Substitutions in a minibinder against a DUF596 protein

A tyrosine on one of the target's helices stood out at this site, touched by both helices of the starting binder. The target was a DUF596 domain-containing protein from Pasteurella testudinis, and the binder was 68 residues long. Every structure and binding outcome here was computed, and none was measured.

Target sequence: MKKIKMDILAKSKGRTFIFLFNYFQQSYGCIEDNPRIKDLFLDFIVELMDKGELRLAYKGEYLIGSHREQVDTLKKAWPTHYNEDDPLFDIDNLWWYAYAPAGPVWIYENGDLIWECPA

Starting binder: MSEEDRRYLEKLERNIDFFEEELRELLAKVGSLGGKERERAERRIKKARISISVLERFYSAALREIRQ

Computed backbone of the complex, before any changes:
């Protein structure tokens, strides 16, 4: 994994995907300026899952399927536009907290888990 | 207060802390930025302020529900 991605992981591990995506945007461009950012970020999540850094879960239950299939759940749910009438529908920010259908369970080398998925 | 309630409140606190730190950093440097960098920073400042406000409301609501 490249040094930039390792730095993003180090800053974000143990926290919600808000942190991970915000740090990712600082290195790879913000969602308003980079039309590929969503796919790049989702590829990064698959890479982290493949390396055993996190699993995806929702309300205490792990998602099933291949890592790509699980991340495709996030892709399908991730809106293409902001909603002026709903500040939680902030697609690069609070959406990860309020509406995302999965979130991270972080895996540490000593076997410890930090559950930051939606409760 | 249950352990789940405690973890939820702690998660809210960490997210608020993130945006407060980001806001502090952006405000410290925005005056020296120009062009697209400044516009991007001003957008991030606005988003951070809204996010803090929303999350603080969630925190207060959670405390009220936990207490009764």
């Amino acid at each position: 994994m490249k040094k930039i991605k390792m730095d993003i992981l180090a800053k974000s591990k143990g926290r919600t995907f808000i942190f991970l995506f915000n740090y990712f945007q600082q290195s790879y461009g913000c969602i308003e300026d980079n039309p590929r950012i969503k796919d790049l970020f989702l590829d990064f999540i698959v890479e982290l899952m493949d390396k055993g850094e996190l699993r995806l879960a929702y309300k205490g239950e792990y998602l099933i399927g291949s890592h790509r299939e699980q991340v495709d759940t996030l892709k399908k749910a991730w809106p293409t536009h902001y909603n002026e009438d709903d500040p939680l529908f902030d697609i690069d920010n609070l959406w990860w907290y309020a509406y995302a259908p999965a979130g991270p369970v972080w895996i540490y080398e000593n076997g410890d888990l930090i559950w930051e998925c939606p409760a | 207060m249950s352990e789940e309630d405690r973890r939820y409140l702690e998660k809210l606190e960490r997210n608020i802390d993130f945006f407060e730190e980001e806001l502090r950093e952006l405000l410290a440097k925005v005056g020296s930025l120009g062009g697209k960098e400044r516009e991007r920073a001003e957008r991030r400042i606005k988003k951070a302020r809204i996010s803090i406000s929303v999350l603080e409301r969630f925190y207060s609501a959670a405390l009220r529900e936990i207490r009764q």

That tyrosine was the target's Tyr97. Binder helix 1 ran from it toward the target's Phe19 and Tyr23, while helix 2 met the target's Leu88, Leu94 and several acidic loop residues. The starting binder served as the first lead.

The first mutant was R14Y/F19L. Binder Arg14 had formed a salt bridge with target Glu116, and binder Phe19 had rested on target Ile18 and Asn93. With these substitutions, predicted engagement was impaired. No reliable pose emerged, perhaps because a charge pair and an aromatic surface were removed together.

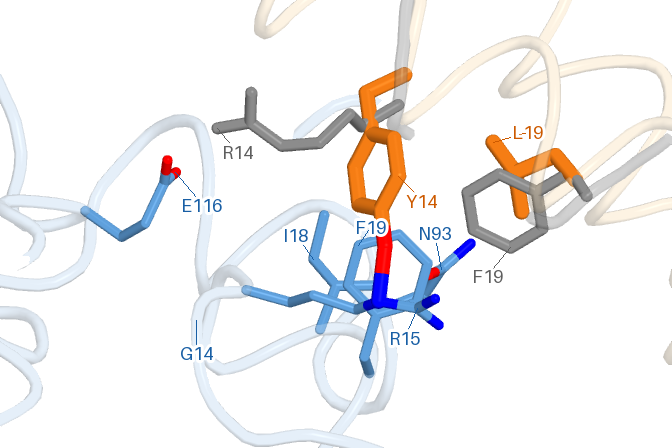
R14Y/F19L near target Ile18, Asn93 and Glu116, with old side chains gray, new ones orange and target residues blue. In every panel, a dashed line is a polar contact in that particular model; a bond that most other predictions lack is treated as absent in the text.

In L12D/R14Q/N15Y/F18Y, the original residues had touched, in order, the target's Tyr97, Glu116, Thr16 and the Phe19/Asn22/Tyr23 patch. The set appeared unfavorable to predicted binding. Its placement was uncertain, though an aspartate would plausibly suit the Tyr97 ring less well than leucine.

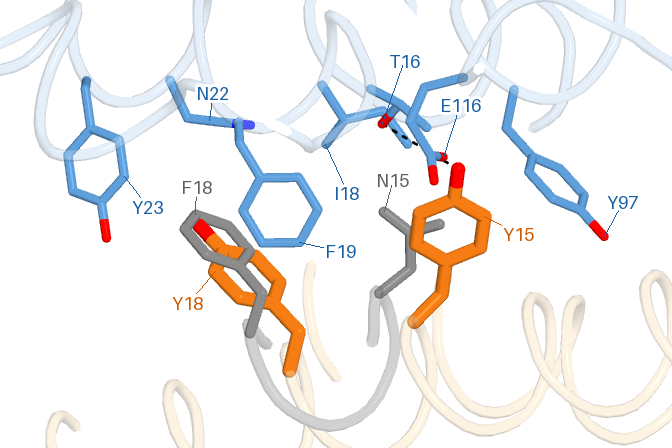
N15Y/F18Y with target Thr16, Phe19, Asn22 and Tyr23.

F19Y/V54I changed binder Phe19, beside target Ile18 and Asn93, and binder Val54, against target Leu88 and Leu94. This mutant was predicted to outbind the current lead by a wide margin and replaced it. In a shifted pose, binder Tyr19 packed against target Ile18, Phe19 and Leu94 and hydrogen-bonded to Asn93, while binder Ile54 met target Pro87 and Leu94. Tyrosine probably suited this mixed surface by offering both a ring and a hydroxyl, although neither substitution was tested alone.

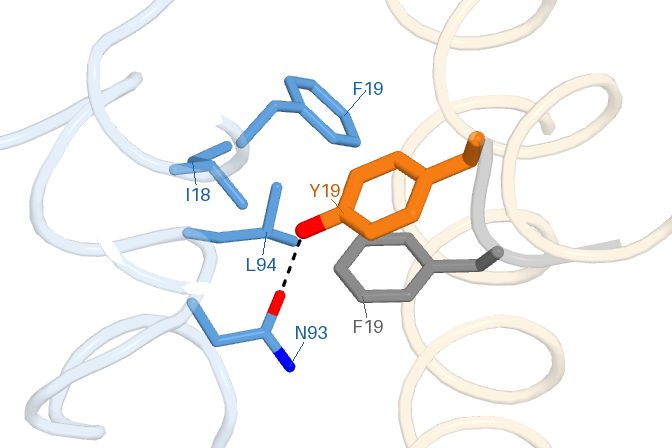
F19Y with target Ile18, Phe19, Asn93 and Leu94.

K11W/E21F/K47M/I54S came next. Binder Lys11 had touched target Tyr97 and the Cys117 backbone, Glu21 had paired with target Arg15, Lys47 with target Asp90 and Asp92, and Ile54 had covered target Pro87 and Leu94. Swapping these in left a much weaker predicted binder. It had no dependable pose, possibly owing to the removal of salt-bridging groups and hydrophobic bulk.

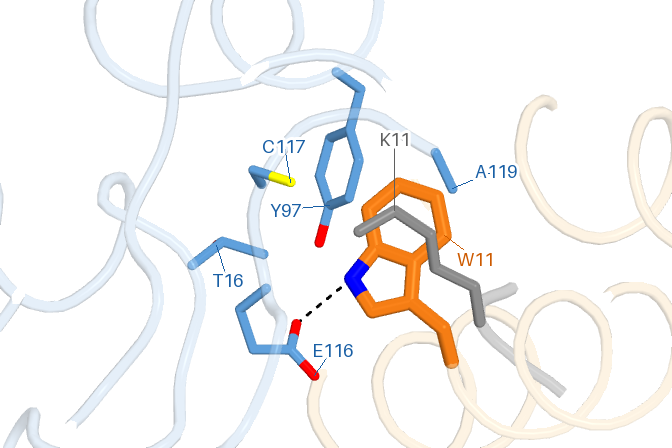
K11W with target Thr16, Tyr97, Glu116 and Cys117.

E21Y/K36G/K47W/S51L replaced the binder's salt-bridge partners for target Arg15, Asp33 and Asp90/Asp92, plus a serine hydrogen-bonded to target Asn93. Modelled engagement was severely impaired. The binder adopted a different pose, with Trp47 and Leu51 both against target Leu94 and Tyr97, and positions 21 and 36 making no consistent contact. The new hydrophobic packing apparently could not replace the polar anchors.

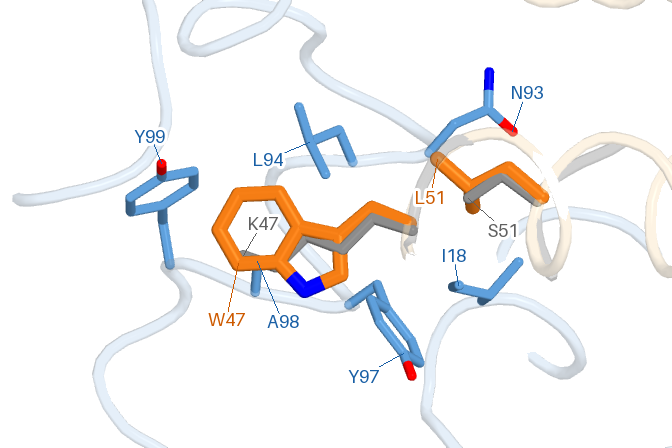
K47W/S51L with target Asn93, Leu94, Tyr97 and Tyr99, the old binder laid onto the new pose.

F18G/R40Q altered binder Phe18, which had lain on target Arg15 and Phe19, and Arg40, which had no lasting contact. The pair seemed unfavorable to computed binding. Binder Gln40 reached target Cys30 and hydrogen-bonded to Asp33, but Gly18 only grazed the old patch, and packing on target Pro87 and Leu88 loosened. In this setting, the missing ring may have gone uncompensated.

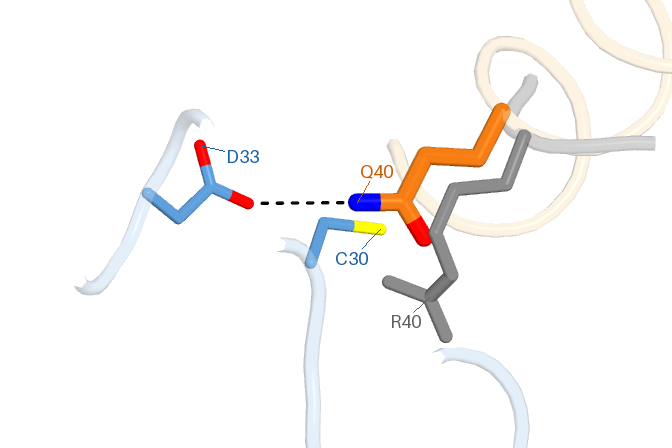
R40Q with target Cys30 and Asp33.

K11F/F18G removed the same ring along with binder Lys11, the neighbor of target Tyr97 and Cys117. The mutant was predicted to underperform the current lead badly. Binder Phe11 packed against target Thr16, Tyr97 and Glu116, yet binder Leu12 left target Tyr97 and binder Tyr19 left target Leu94. Helix 1 may have been less well seated.

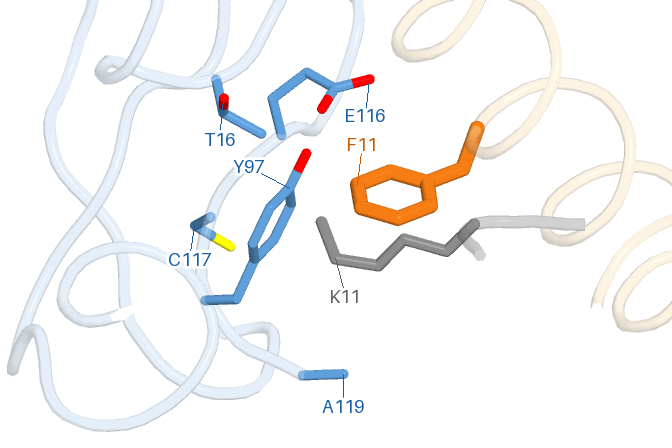
K11F with target Thr16, Tyr97, Glu116 and Cys117.

N15I/I50T changed binder Asn15, hydrogen-bonded to target Thr16 and Glu116, and Ile50, which had touched target Pro87. It made a far weaker binder in the prediction. Binder Thr50 kept its contact, but Ile15 met only target Ile18, and binder Arg14 came near the like-charged target Arg15. Here the hydrogen bonds were apparently traded for too little packing.

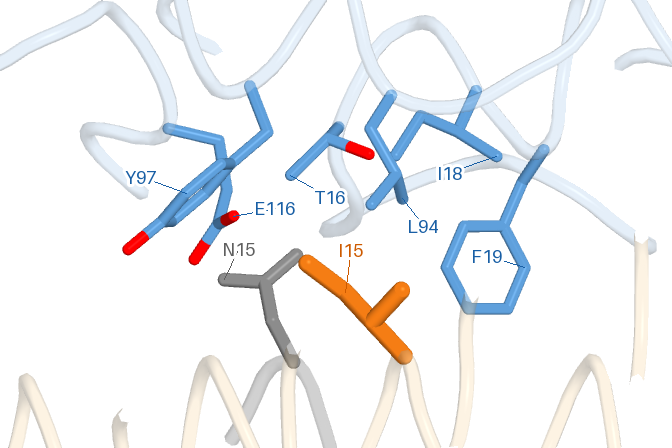
N15I with target Thr16, Ile18, Tyr97 and Glu116.

F18L/K47F replaced the binder's ring on target Arg15 and Phe19 and its lysine between target Asp90 and Asp92. Expected engagement fell sharply. The binder could not be placed with confidence, and phenylalanine seemed a poor partner for two carboxylates.

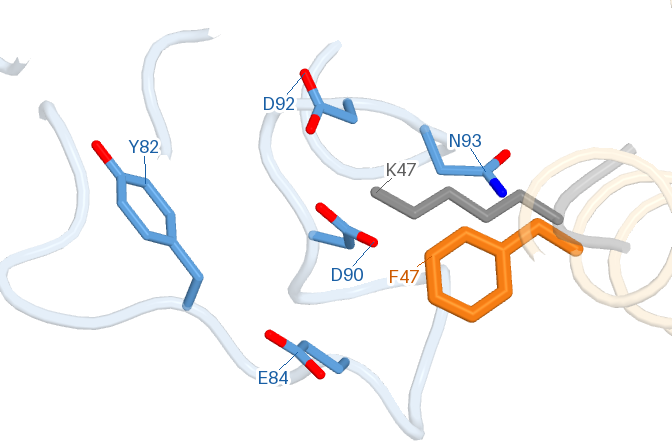
K47F with target Tyr82, Glu84, Asp90 and Asp92.

K11Y/K36R exchanged the binder's lysines at target Tyr97/Cys117 and at target Asp33. These substitutions appeared strongly unfavorable to modelled binding. No trustworthy pose remained. Since arginine preserved the charge at 36, suspicion fell on another ring at 11, without proof.

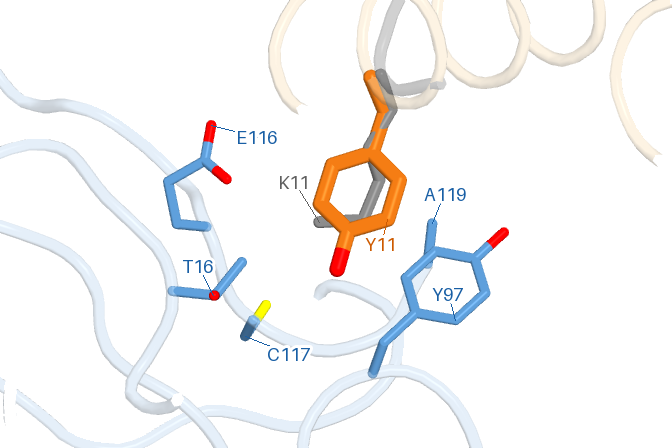
K11Y with target Thr16, Tyr97, Glu116 and Cys117.

E21M/K47E changed binder Glu21, paired with target Arg15, and Lys47, paired with target Asp90 and Asp92. The mutant fell far short of the current lead in predicted binding. Its pose was unresolved, and a glutamate facing the acidic loop would probably have been repelled.

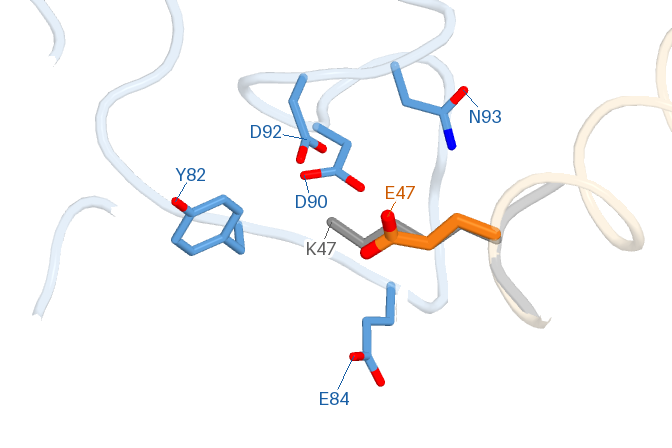
K47E with target Glu84, Asp90 and Asp92, the mutant laid onto the earlier design's pose.

R44T/K47Q altered that lysine again, with binder Arg44, which had hydrogen-bonded to target Asn22 and the Asp92 backbone. The swap gave a much weaker computed binder. No clear pose formed, suggesting that neutral polar groups could not stand in for both cations here.

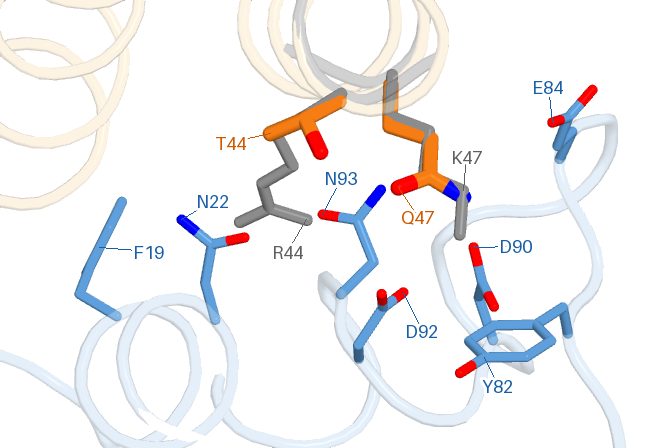
R44T/K47Q with target Asn22, Asp90 and Asp92, the mutant laid onto the earlier design's pose.

F18D/E21K/K47R/S51R changed binder residues that had met, in order, the target's Arg15/Phe19, Arg15, Asp90/Asp92 and Asn93/Leu94. Predicted engagement was greatly impaired. Without a credible pose the cause stayed open. Position 47 kept its charge, but binder Lys21 may have repelled target Arg15.

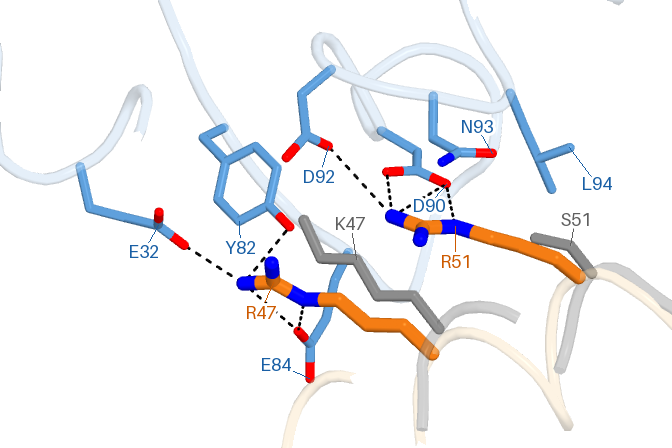
K47R/S51R with target Asp90, Asp92, Asn93 and Leu94.

K11R/L12F/Y19V/E22D replaced two binder residues on target Tyr97, the tyrosine bonded to target Asn93, and a glutamate bonded to target Asn22. The combination looked highly unfavorable to predicted binding. The pose was again uncertain, though valine could hardly have supplied the tyrosine's reach or hydrogen bond.

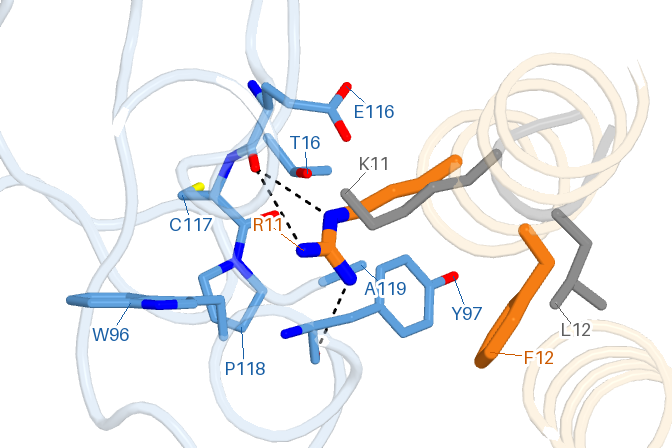
K11R/L12F with target Trp96, Tyr97, Glu116 and Cys117.

N15I/F18G/R44H/S51N followed. Binder Asn15 had bonded to target Thr16 and Glu116, Phe18 had covered target Arg15 and Phe19, Arg44 had held target Asn22 and Asp92, and Ser51 had bonded to target Asn93. The mutant was predicted to outbind the current lead and took its place. The pose shifted, and binder Ile15 now packed against target Thr16, Ile18, Phe19 and Tyr97, with Gly18 hardly in contact. Binder His44 lay on target Gln25, Gln26 and Cys30, and binder Asn51 kept the Asn93 bond. N15I and F18G had each featured in losing mutants, so their value probably depended on context. Removing the ring may have let the isoleucine settle in.

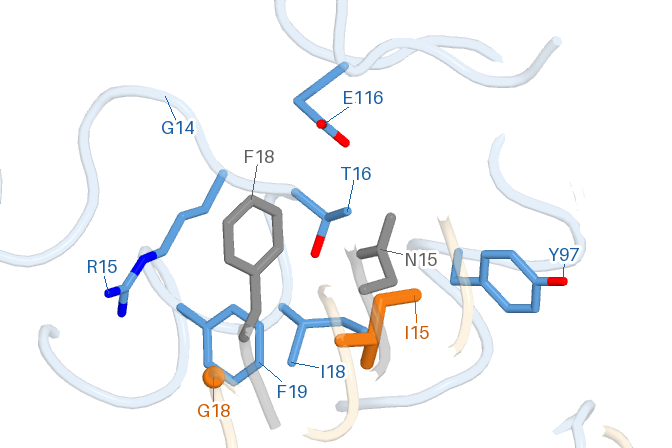
N15I/F18G with target Thr16, Ile18, Phe19 and Tyr97.

E21I/R40Q/H44D/I54V changed the binder's partner for target Arg15, two residues on target Gln26 and Cys30, and the isoleucine on target Pro87 and Leu94. It left a far weaker predicted binder. Binder Gln40 touched target Cys30 and bonded to the Gln25 backbone, but binder Ile21, Asp44 and Val54 scarcely reached the target. Weakening three separate contact points probably accounted for the drop.

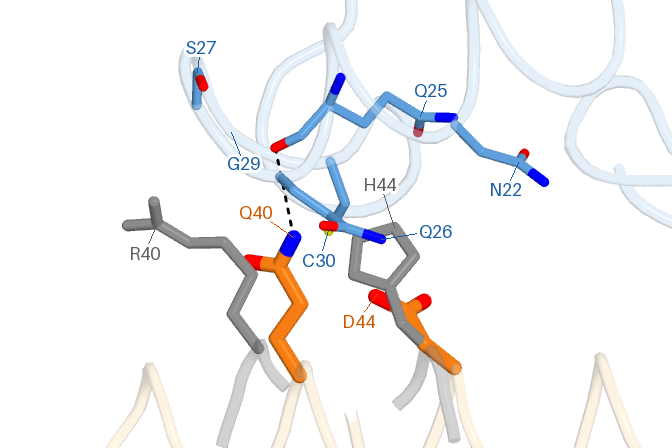
R40Q/H44D with target Gln25, Gln26 and Cys30.

In E22M/R40Q, binder Glu22 had hydrogen-bonded to target Asn22 and Gln26, and Arg40 to the target's Gln26 backbone. Predicted engagement was enhanced, and this mutant became the current lead. Binder Met22 retained packing on target Asn22 and Tyr23, Gln40 stayed on target Cys30, and Asn51 packed closer to target Asn93. Methionine may have spared the cost of burying a charge. R40Q had also appeared in losing mutants, and neither substitution was isolated.

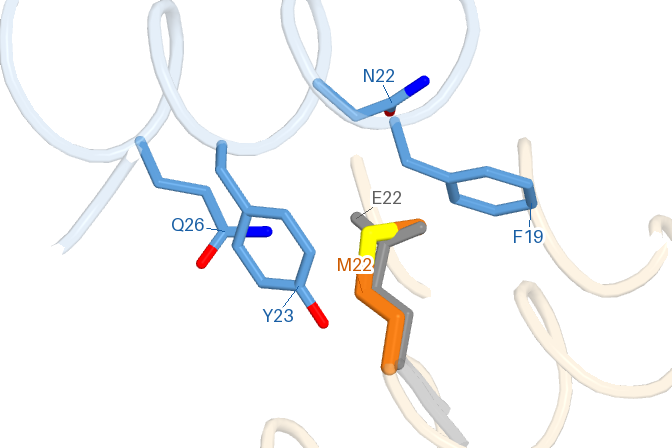
E22M with target Phe19, Asn22, Tyr23 and Gln26.

K47L/I54M replaced binder Lys47, by then paired with target Glu32 and Asp92, and Ile54, on target Pro87 and Leu94. The pair seemed unfavorable to computed binding. Binder Met54 kept both contacts, whereas Leu47 merely brushed the target and binder Arg43 lost target Asp33. The missing salt bridges were the likeliest cause.

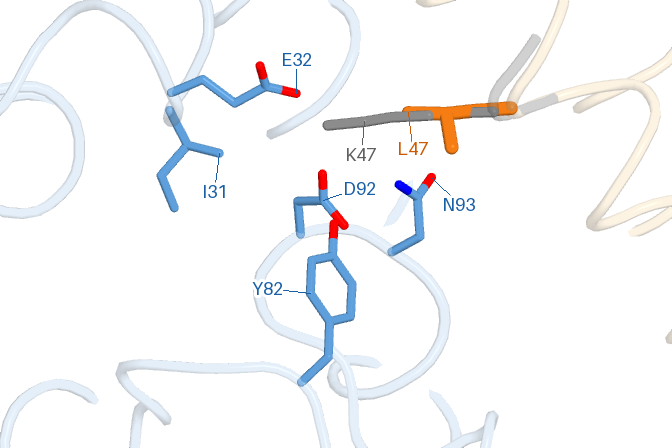
K47L with target Glu32, Asp92 and Asn93.

R14Q/I15F/E25D/R43E changed binder residues that had engaged, in order, the target's Glu116, the patch around Ile18, Tyr23 and Glu32/Asp33. The mutant was predicted to underperform the current lead by a large margin. Binder Gln14 and Asp25 largely lost touch, Phe15 missed target Phe19, and Glu43 sat near target Glu32. Repulsion probably compounded the lost contacts.

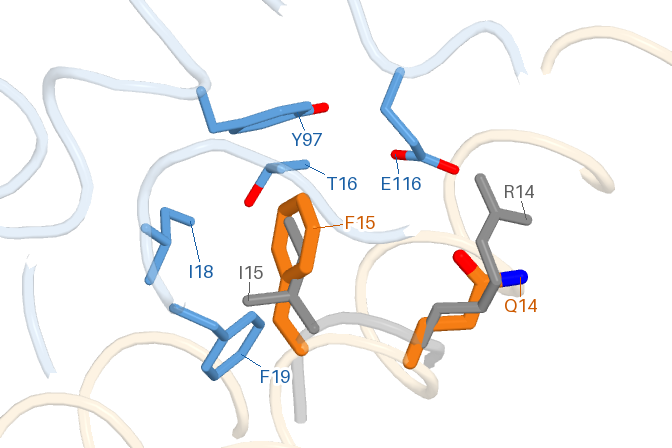
R14Q/I15F with target Thr16, Ile18, Tyr97 and Glu116.

The best design overall was the E22M/R40Q mutant, carrying N15I/F18G/F19Y/E22M/R40Q/R44H/S51N/V54I relative to the start. It was predicted to bind far better than the starting binder, with a confidently modelled interface.

Final binder: MSEEDRRYLEKLERIIDGYEEMLRELLAKVGSLGGKEREQAERHIKKARINISILERFYSAALREIRQ

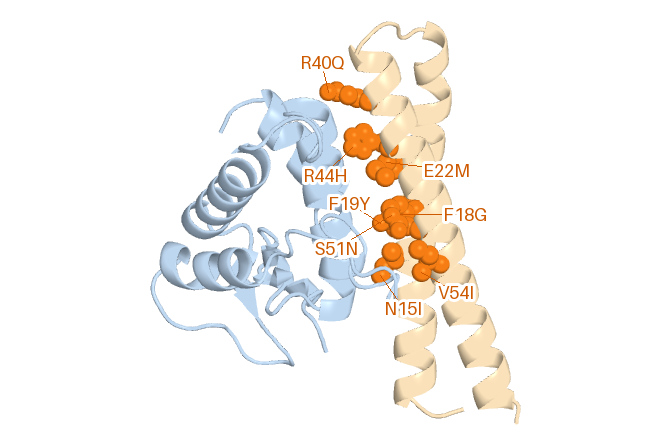
The whole final complex, with the target pale blue, the binder pale orange and side chains that differ from the start as orange spheres.

The predictions favored a hydrophobic center with matched charges around it, although substitutions were always tested in groups. On binder helix 1, they favored leucine at 12 against target Tyr97, tyrosine at 19 spanning target Ile18, Phe19, Asn93 and Leu94, and methionine at 22 against target Tyr23. Isoleucine at 15 was favored only in the company of Gly18, His44 and Asn51. On helix 2, histidine at 44 covered target Gln25, Gln26 and Cys30, asparagine at 51 bonded to target Asn93, and binder Ile54, Leu55 and Phe58 covered the target's Pro87, Leu88 and Leu94.

At the rim, the predictions favored binder Lys11 and Arg14 toward target Glu116, Glu21 toward target Arg15, and Arg43 and Lys47 toward target Glu32, Asp33 and Asp92. Every mutant that replaced binder Lys11, Arg14, Glu21 or Lys47 fared worse. The predictions also argued against acids at binder positions 43 and 47, rings at 11, and smaller side chains at 19 and 54.